# Side-chain substitutions in a minibinder against a bacterial antitoxin

The site on this target, an antitoxin from the Terrabacteria group, poses a mixed chemical problem. Its helices display leucine, phenylalanine and methionine among charged residues, so a binder must cover nonpolar surface while leaving nearby charges paired or solvated.

Target sequence, possibly a single domain: MPNIKSSTDLRNNYNEISSFCHETSEPVFITKNGRGDLAVMSIELYNEFMSRYELYQLLQQSEADFTNGRTLSFEDSMKSLREDLKNGQL

Starting minibinder, 83 residues: MEEITIYEREVGSNEIEFYQKDGDEKKVVAVIRKEITESGELEAKVVLNLKKLNKKNPEAVLELLDLLEERTKGYKTYLFIYR

A model of the two together, with the target as the first chain:
Amino acid sequence: MPNIKSSTDLRNNYNEISSFCHETSEPVFITKNGRGDLAVMSIELYNEFMSRYELYQLLQQSEADFTNGRTLSFEDSMKSLREDLKNGQL
Amino acid sequence: MEEITIYEREVGSNEIEFYQKDGDEKKVVAVIRKEITESGELEAKVVLNLKKLNKKNPEAVLELLDLLEERTKGYKTYLFIYR
Repeated sequence: MPNIKSSTDLRNNYNEISSFCHETSEPVFITKNGRGDLAVMSIELYNEFMSRYELYQLLQQSEADFTNGRTLSFEDSMKSLREDLKNGQL
Repeated sequence: MEEITIYEREVGSNEIEFYQKDGDEKKVVAVIRKEITESGELEAKVVLNLKKLNKKNPEAVLELLDLLEERTKGYKTYLFIYR
């Protein structure tokens, strides 16, 4: 069950809501006039969601647009990454 | 060193997320999705976000690459890199 607060709660109890978001790493949902209005979360949680979203978008898209333009096998690509890391170029 | 450690988390039945911690922030740096194709072939898609990966400790990067290889063993594997 999501944590739901009113817009008045956000205004009057900001520090409580902020502490909840940071401590639990979960959003708080704000209602206005009995309807969902905002989702409030820590910046850290937002960044986590965006990193996950970006990766899952790549999983769903055509591979051609997101490779480095080479047709190397998985094994050759991993070998290249290890060599770049060894040479400080990664 | 635990703060540079590569963590993994299973998601559903067929995905593995790999992440690093930066203070309280979790950064997802790679995902493996495993599938069985319509023809019955075992297939894995790996997405690696090099742009977000913390590379200060090369041992942690090598650990990630080792895990990606180990977790896809036996699969026809495709690698997609976000640089």

All structures and binding effects described here are computed, and none is measured in the laboratory. Each mutant is made from the incumbent, the best design so far, and compared with it. All substitutions are in the binder.

1. The verdict on Ile81 to Tyr is unchanged predicted binding. Both side chains rest against target Leu81 from strand 5, so the aromatic ring appears to add little. A new salt bridge from binder Arg83 to target Asp84 brings no net advantage, and Ile81 stays.

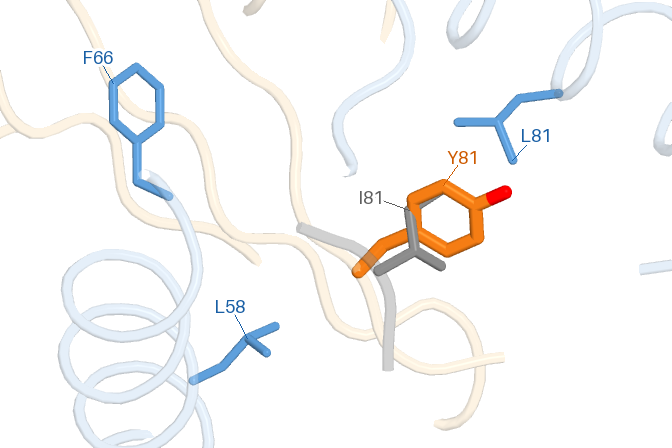
Ile81 to Tyr is shown with the old side chain in gray, the new one in orange, and target Leu58, Phe66 and Leu81 in blue. Only one of the repeated predictions is pictured each time, with dashes for its possible hydrogen bonds; the text goes by what most predictions agree on, which may be fewer bonds.

2. The mutant combining Pro58 to Lys and Leu79 to Met is predicted to gain affinity. Position 58, in the binder's helix, touches target Leu85 before and after. In strand 5, Leu79 meets only target Phe74, whereas methionine also reaches target Ser77, Met78 and Leu81. Its longer, flexible chain plausibly fits this surface better, although neither substitution is tested alone. Both are carried forward.

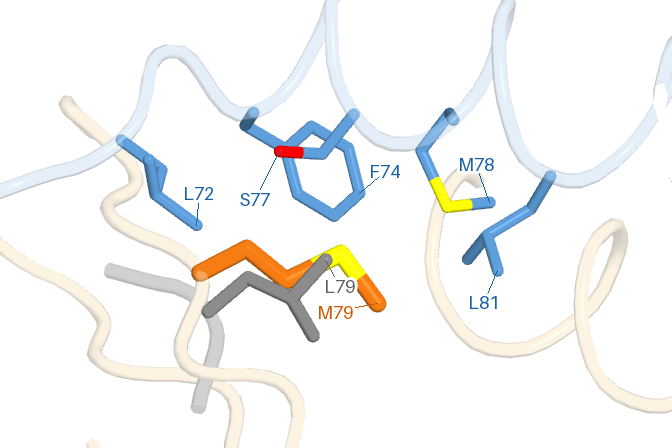
Leu79 to Met is shown with target Leu72, Phe74, Ser77, Met78 and Leu81.

3. With Tyr19 to Trp, modelled binding improves. This strand 2 position trades a hydrogen bond to target Arg52 for packing against target Glu48 and Arg52. The broad indole probably covers the aliphatic stems of these charged residues, which offer useful nonpolar surface. Trp19 joins the incumbent.

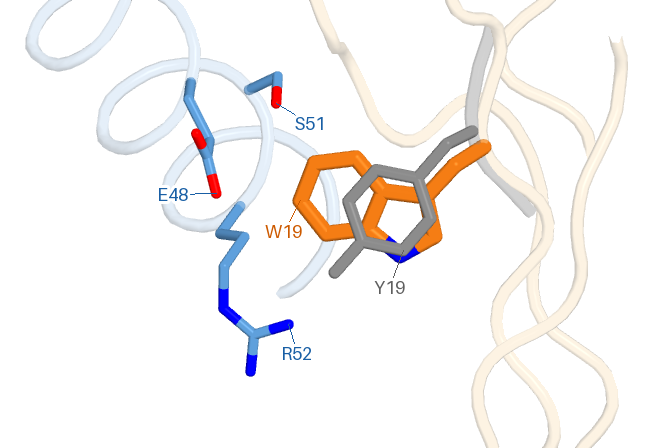
Tyr19 to Trp is shown with target Glu48, Ser51 and Arg52.

4. Due to Val31 to Ile, the predicted interaction is reinforced. Valine in strand 3 contacts only target Leu55, while isoleucine extends to target Tyr56 and Leu59 as well. The extra carbon likely fills spare room while preserving the β-branching that suits a strand. Ile31 is retained.

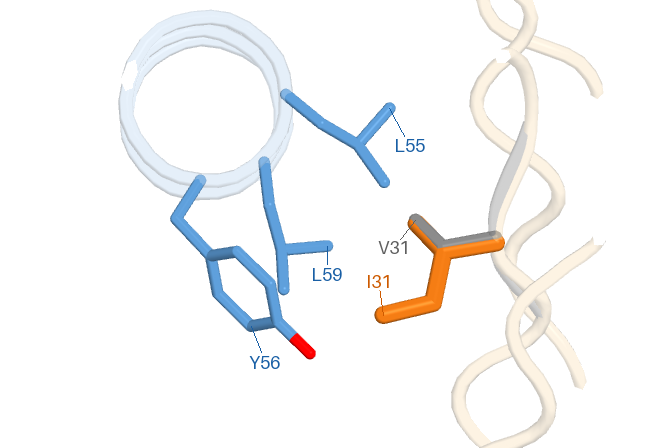
Val31 to Ile is shown with target Leu55, Tyr56 and Leu59.

5. The computed verdict on Thr77 to Ala is unchanged binding. Alanine in strand 5 still touches target Phe74 and adds a main-chain hydrogen bond with it, suggesting that the threonine hydroxyl is dispensable. The incumbent stands.

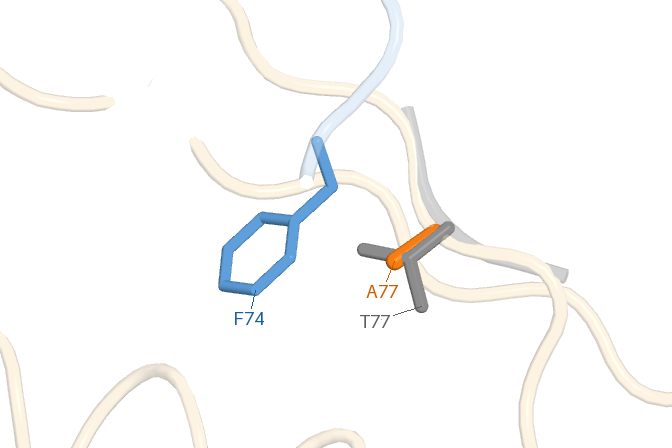
Thr77 to Ala is shown with target Phe74.

6. The mutant with Glu25 to Ala and Lys45 to Leu is expected to keep the incumbent's affinity. Position 25 in strand 3 gives up only a marginal contact with target Glu44. Leucine in strand 4 preserves the contact with target Phe66 and adds one with target Glu63, but binder Tyr82 loses its hydrogen bond to target Asp65. Neither substitution is kept.

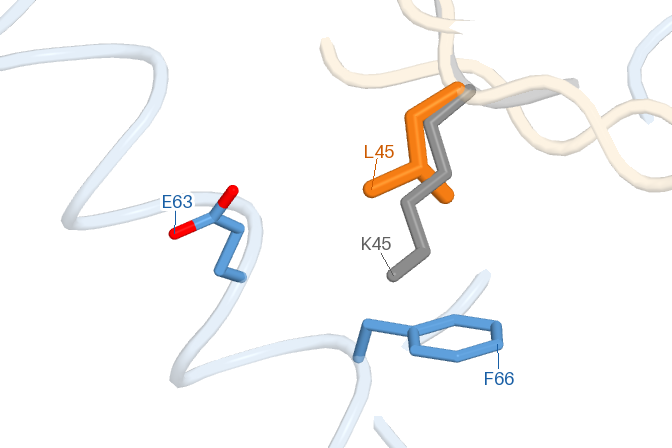
Lys45 to Leu is shown with target Glu63 and Phe66.

7. With Lys45 to Phe, predicted binding is unaffected. The ring lies against target Phe66, as the lysine does. Lysine's methylene groups may already supply the useful packing here, and Lys45 remains.

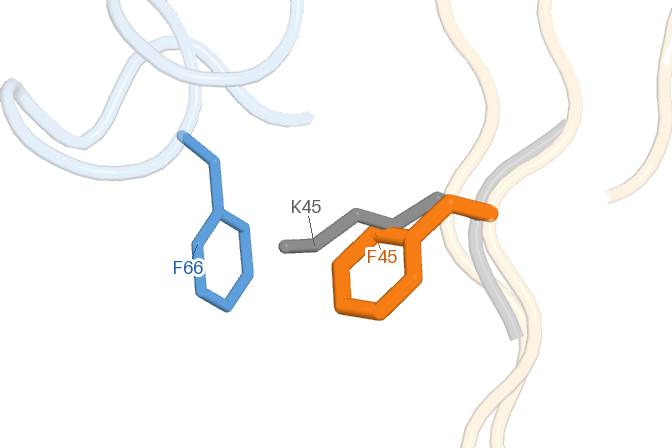
Lys45 to Phe is shown with target Phe66.

8. Due to Ala30 to Leu together with Val47 to Ile, the modelled interaction is severely undermined. Alanine in strand 3 grazes target Leu55, whereas leucine finds no lasting partner. Position 47 in strand 4 contacts target Leu58 and Leu59 either way, and binder Val46 loses target Phe74. These contacts do not explain so large a decline, though added bulk might distort the sheet. The pair is discarded.

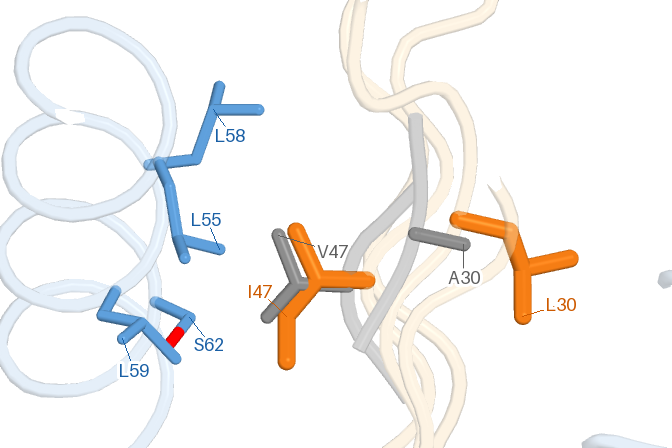
Val47 to Ile and Ala30 to Leu are shown with target Leu55, Leu58, Leu59 and Ser62.

9. The verdict on Leu50 to Phe with Glu69 to Arg is reduced predicted binding. Loop position 50 shifts from target Leu90 to target Leu81. In the binder's helix, Glu69 forms a salt bridge with target Arg82. Arginine pairs with target Glu75 instead, loses target Met78 and brings a positive charge near target Arg82. Repulsion is a plausible cause, but the two substitutions are not separated. Both are dropped.

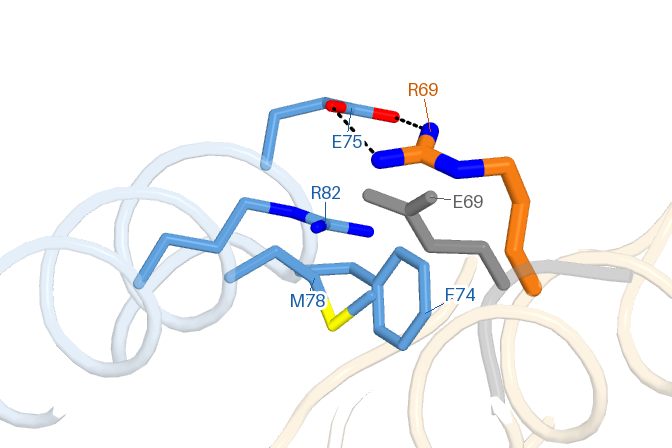
Glu69 to Arg is shown with target Phe74, Glu75, Met78 and Arg82.

10. The mutant carrying Arg33 to Lys and Phe80 to Met is predicted to lose affinity. Arg33 in strand 3 lies against target Leu59 and pairs with target Glu63, while the shorter lysine loses the salt bridge and only brushes the leucine. Methionine in strand 5 keeps the ring's partners, target Ser62, Asp65, Phe66 and Thr71, but lacks its flat face. Either change could be responsible, and neither is adopted.

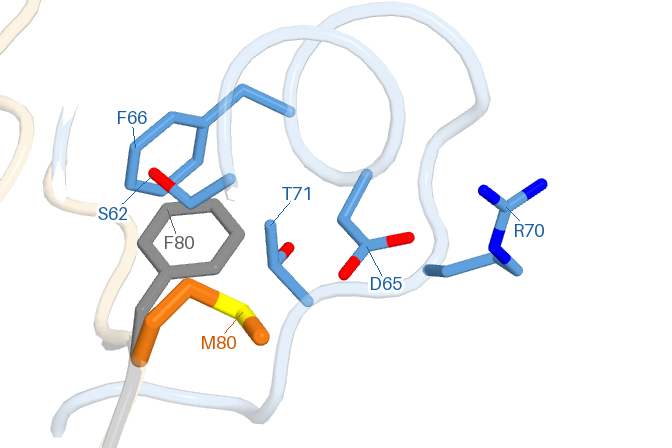
Phe80 to Met is shown with target Ser62, Asp65, Phe66, Arg70 and Thr71.

11. With Val61 to Ala and Ile81 to Gln, computed binding is unaffected. Alanine in the helix still reaches target Leu85. Glutamine contacts target Leu72 in place of target Leu81, which binder Leu50 now touches, perhaps in compensation. The incumbent is unchanged.

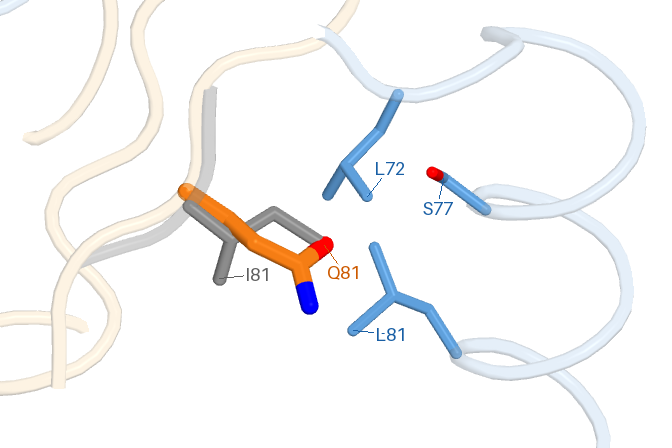
Ile81 to Gln is shown with target Leu72, Ser77 and Leu81.

12. Due to Val28 to Ala combined with Ile81 to Met, the predicted interaction is reinforced. Alanine in strand 3 no longer packs against target Ser51, but keeps its backbone hydrogen bond to that residue and its contacts with target Arg52 and Leu55. Methionine, like isoleucine, meets target Leu81. Elsewhere, binder Glu17 gains packing against target Arg52, and binder Leu50 moves from target Leu90 to target Leu81. The binder may settle more closely, but the contacts give no clear explanation. Both substitutions are carried forward.

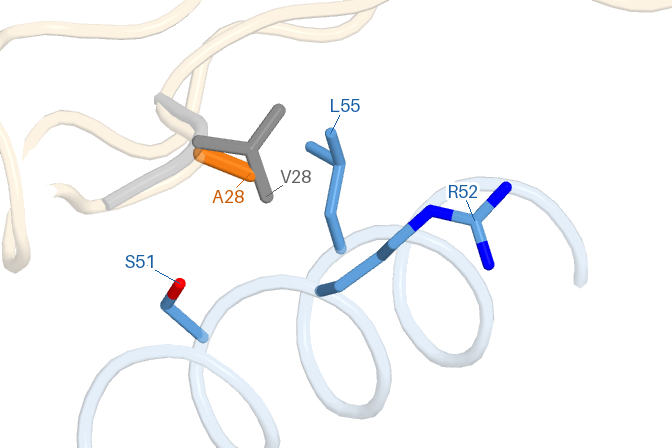
Val28 to Ala is shown with target Ser51, Arg52 and Leu55.

13. The modelled verdict on Asn49 to Leu with Phe80 to Trp is reduced binding. Leucine in strand 4 adds a contact with target Glu54, and tryptophan adds a hydrogen bond to the backbone of target Arg70. However, binder Val47 loses target Leu58, and binder Tyr82 loses target Gln61. The new side chains may make their contacts at their neighbours' expense. The incumbent stands.

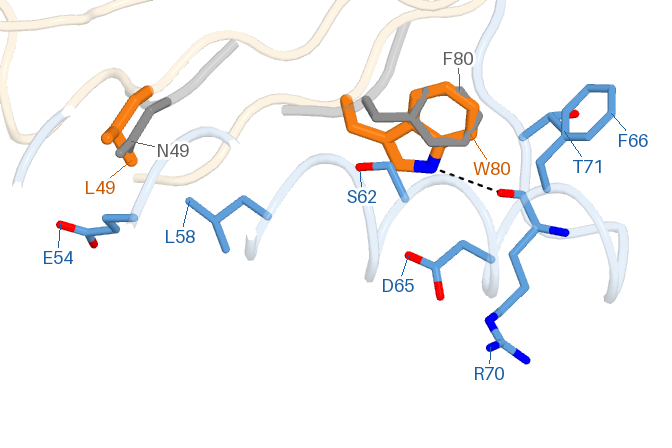
Phe80 to Trp and Asn49 to Leu are shown with target Glu54, Leu58, Ser62, Asp65, Phe66, Arg70 and Thr71.

14. The mutant with Asp22 to Thr and Leu65 to Phe is expected to match the incumbent's affinity. Position 22 in strand 2 has no persistent target contact in either form. Phenylalanine in the helix meets the same partners as leucine, target Met78, Leu81 and Arg82. Neither substitution is retained.

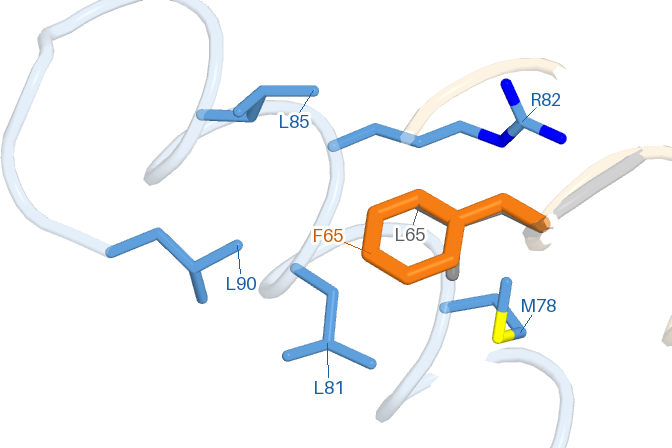
Leu65 to Phe is shown with target Met78, Leu81, Arg82, Leu85 and Leu90.

15. With Val29 to Ile, predicted binding is unaffected. Both side chains only skim target Leu55 from strand 3, so the added carbon apparently has little to cover. Val29 stays.

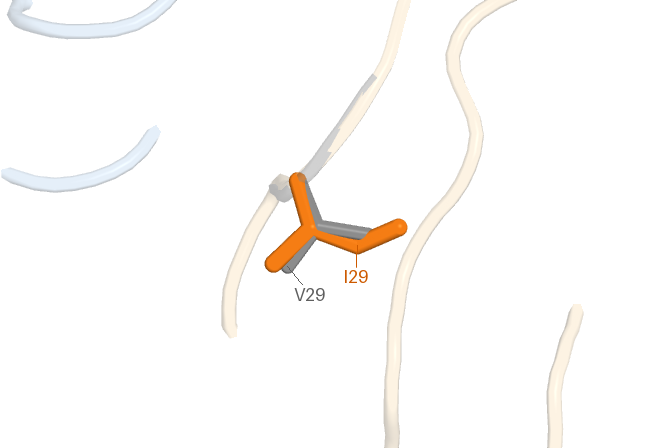
Val29 to Ile is shown with no target residue near enough to be drawn.

16. After Leu65 to Phe alone, the computed interaction is undisturbed. The ring again contacts target Met78, Leu81 and Arg82. Together with mutant 14, this suggests that leucine already covers the patch adequately, and it remains in place.

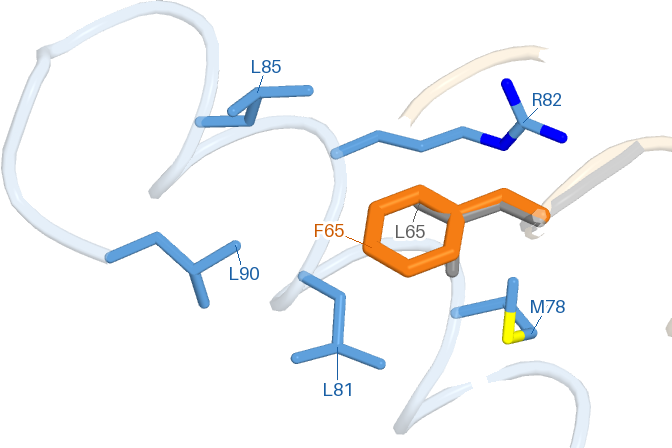
Leu65 to Phe is shown beside target Met78, Leu81, Arg82, Leu85 and Leu90.

The best design overall is mutant 12, which is predicted to bind far better than the starting design. It carries Tyr19 to Trp, Val28 to Ala, Val31 to Ile, Pro58 to Lys, Leu79 to Met and Ile81 to Met.

Final sequence: MEEITIYEREVGSNEIEFWQKDGDEKKAVAIIRKEITESGELEAKVVLNLKKLNKKNKEAVLELLDLLEERTKGYKTYMFMYR

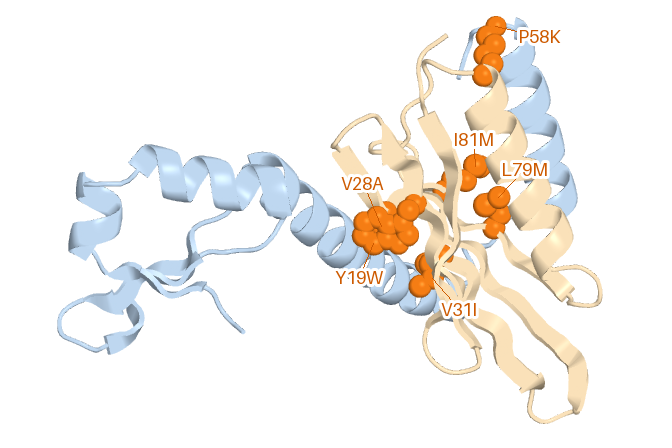
The final complex is shown with the target in pale blue, the binder in pale orange, and side chains that differ from the start as orange spheres.

The predictions favor a binder that covers two nonpolar stretches of this target. Binder Ile31 and Val47 lie along target Leu55, Leu58 and Leu59, while binder Leu65, Met79 and Met81 cover target Phe74, Met78 and Leu81. The clearest preferences are isoleucine at binder position 31 and tryptophan at 19, over target Glu48 and Arg52. Binder Met79 with Lys58, and Ala28 with Met81, are supported only as pairs. Aromatic rings bring no predicted gain at binder positions 45, 65 or 81.

The predictions also favor keeping binder Phe80 and the salt bridges from binder Arg33 to target Glu63 and from binder Glu69 to target Arg82, although this evidence comes from double mutants. On the same basis, they argue against a positive charge beside target Arg82 and, most strongly, against enlarging binder positions 30 and 47 together.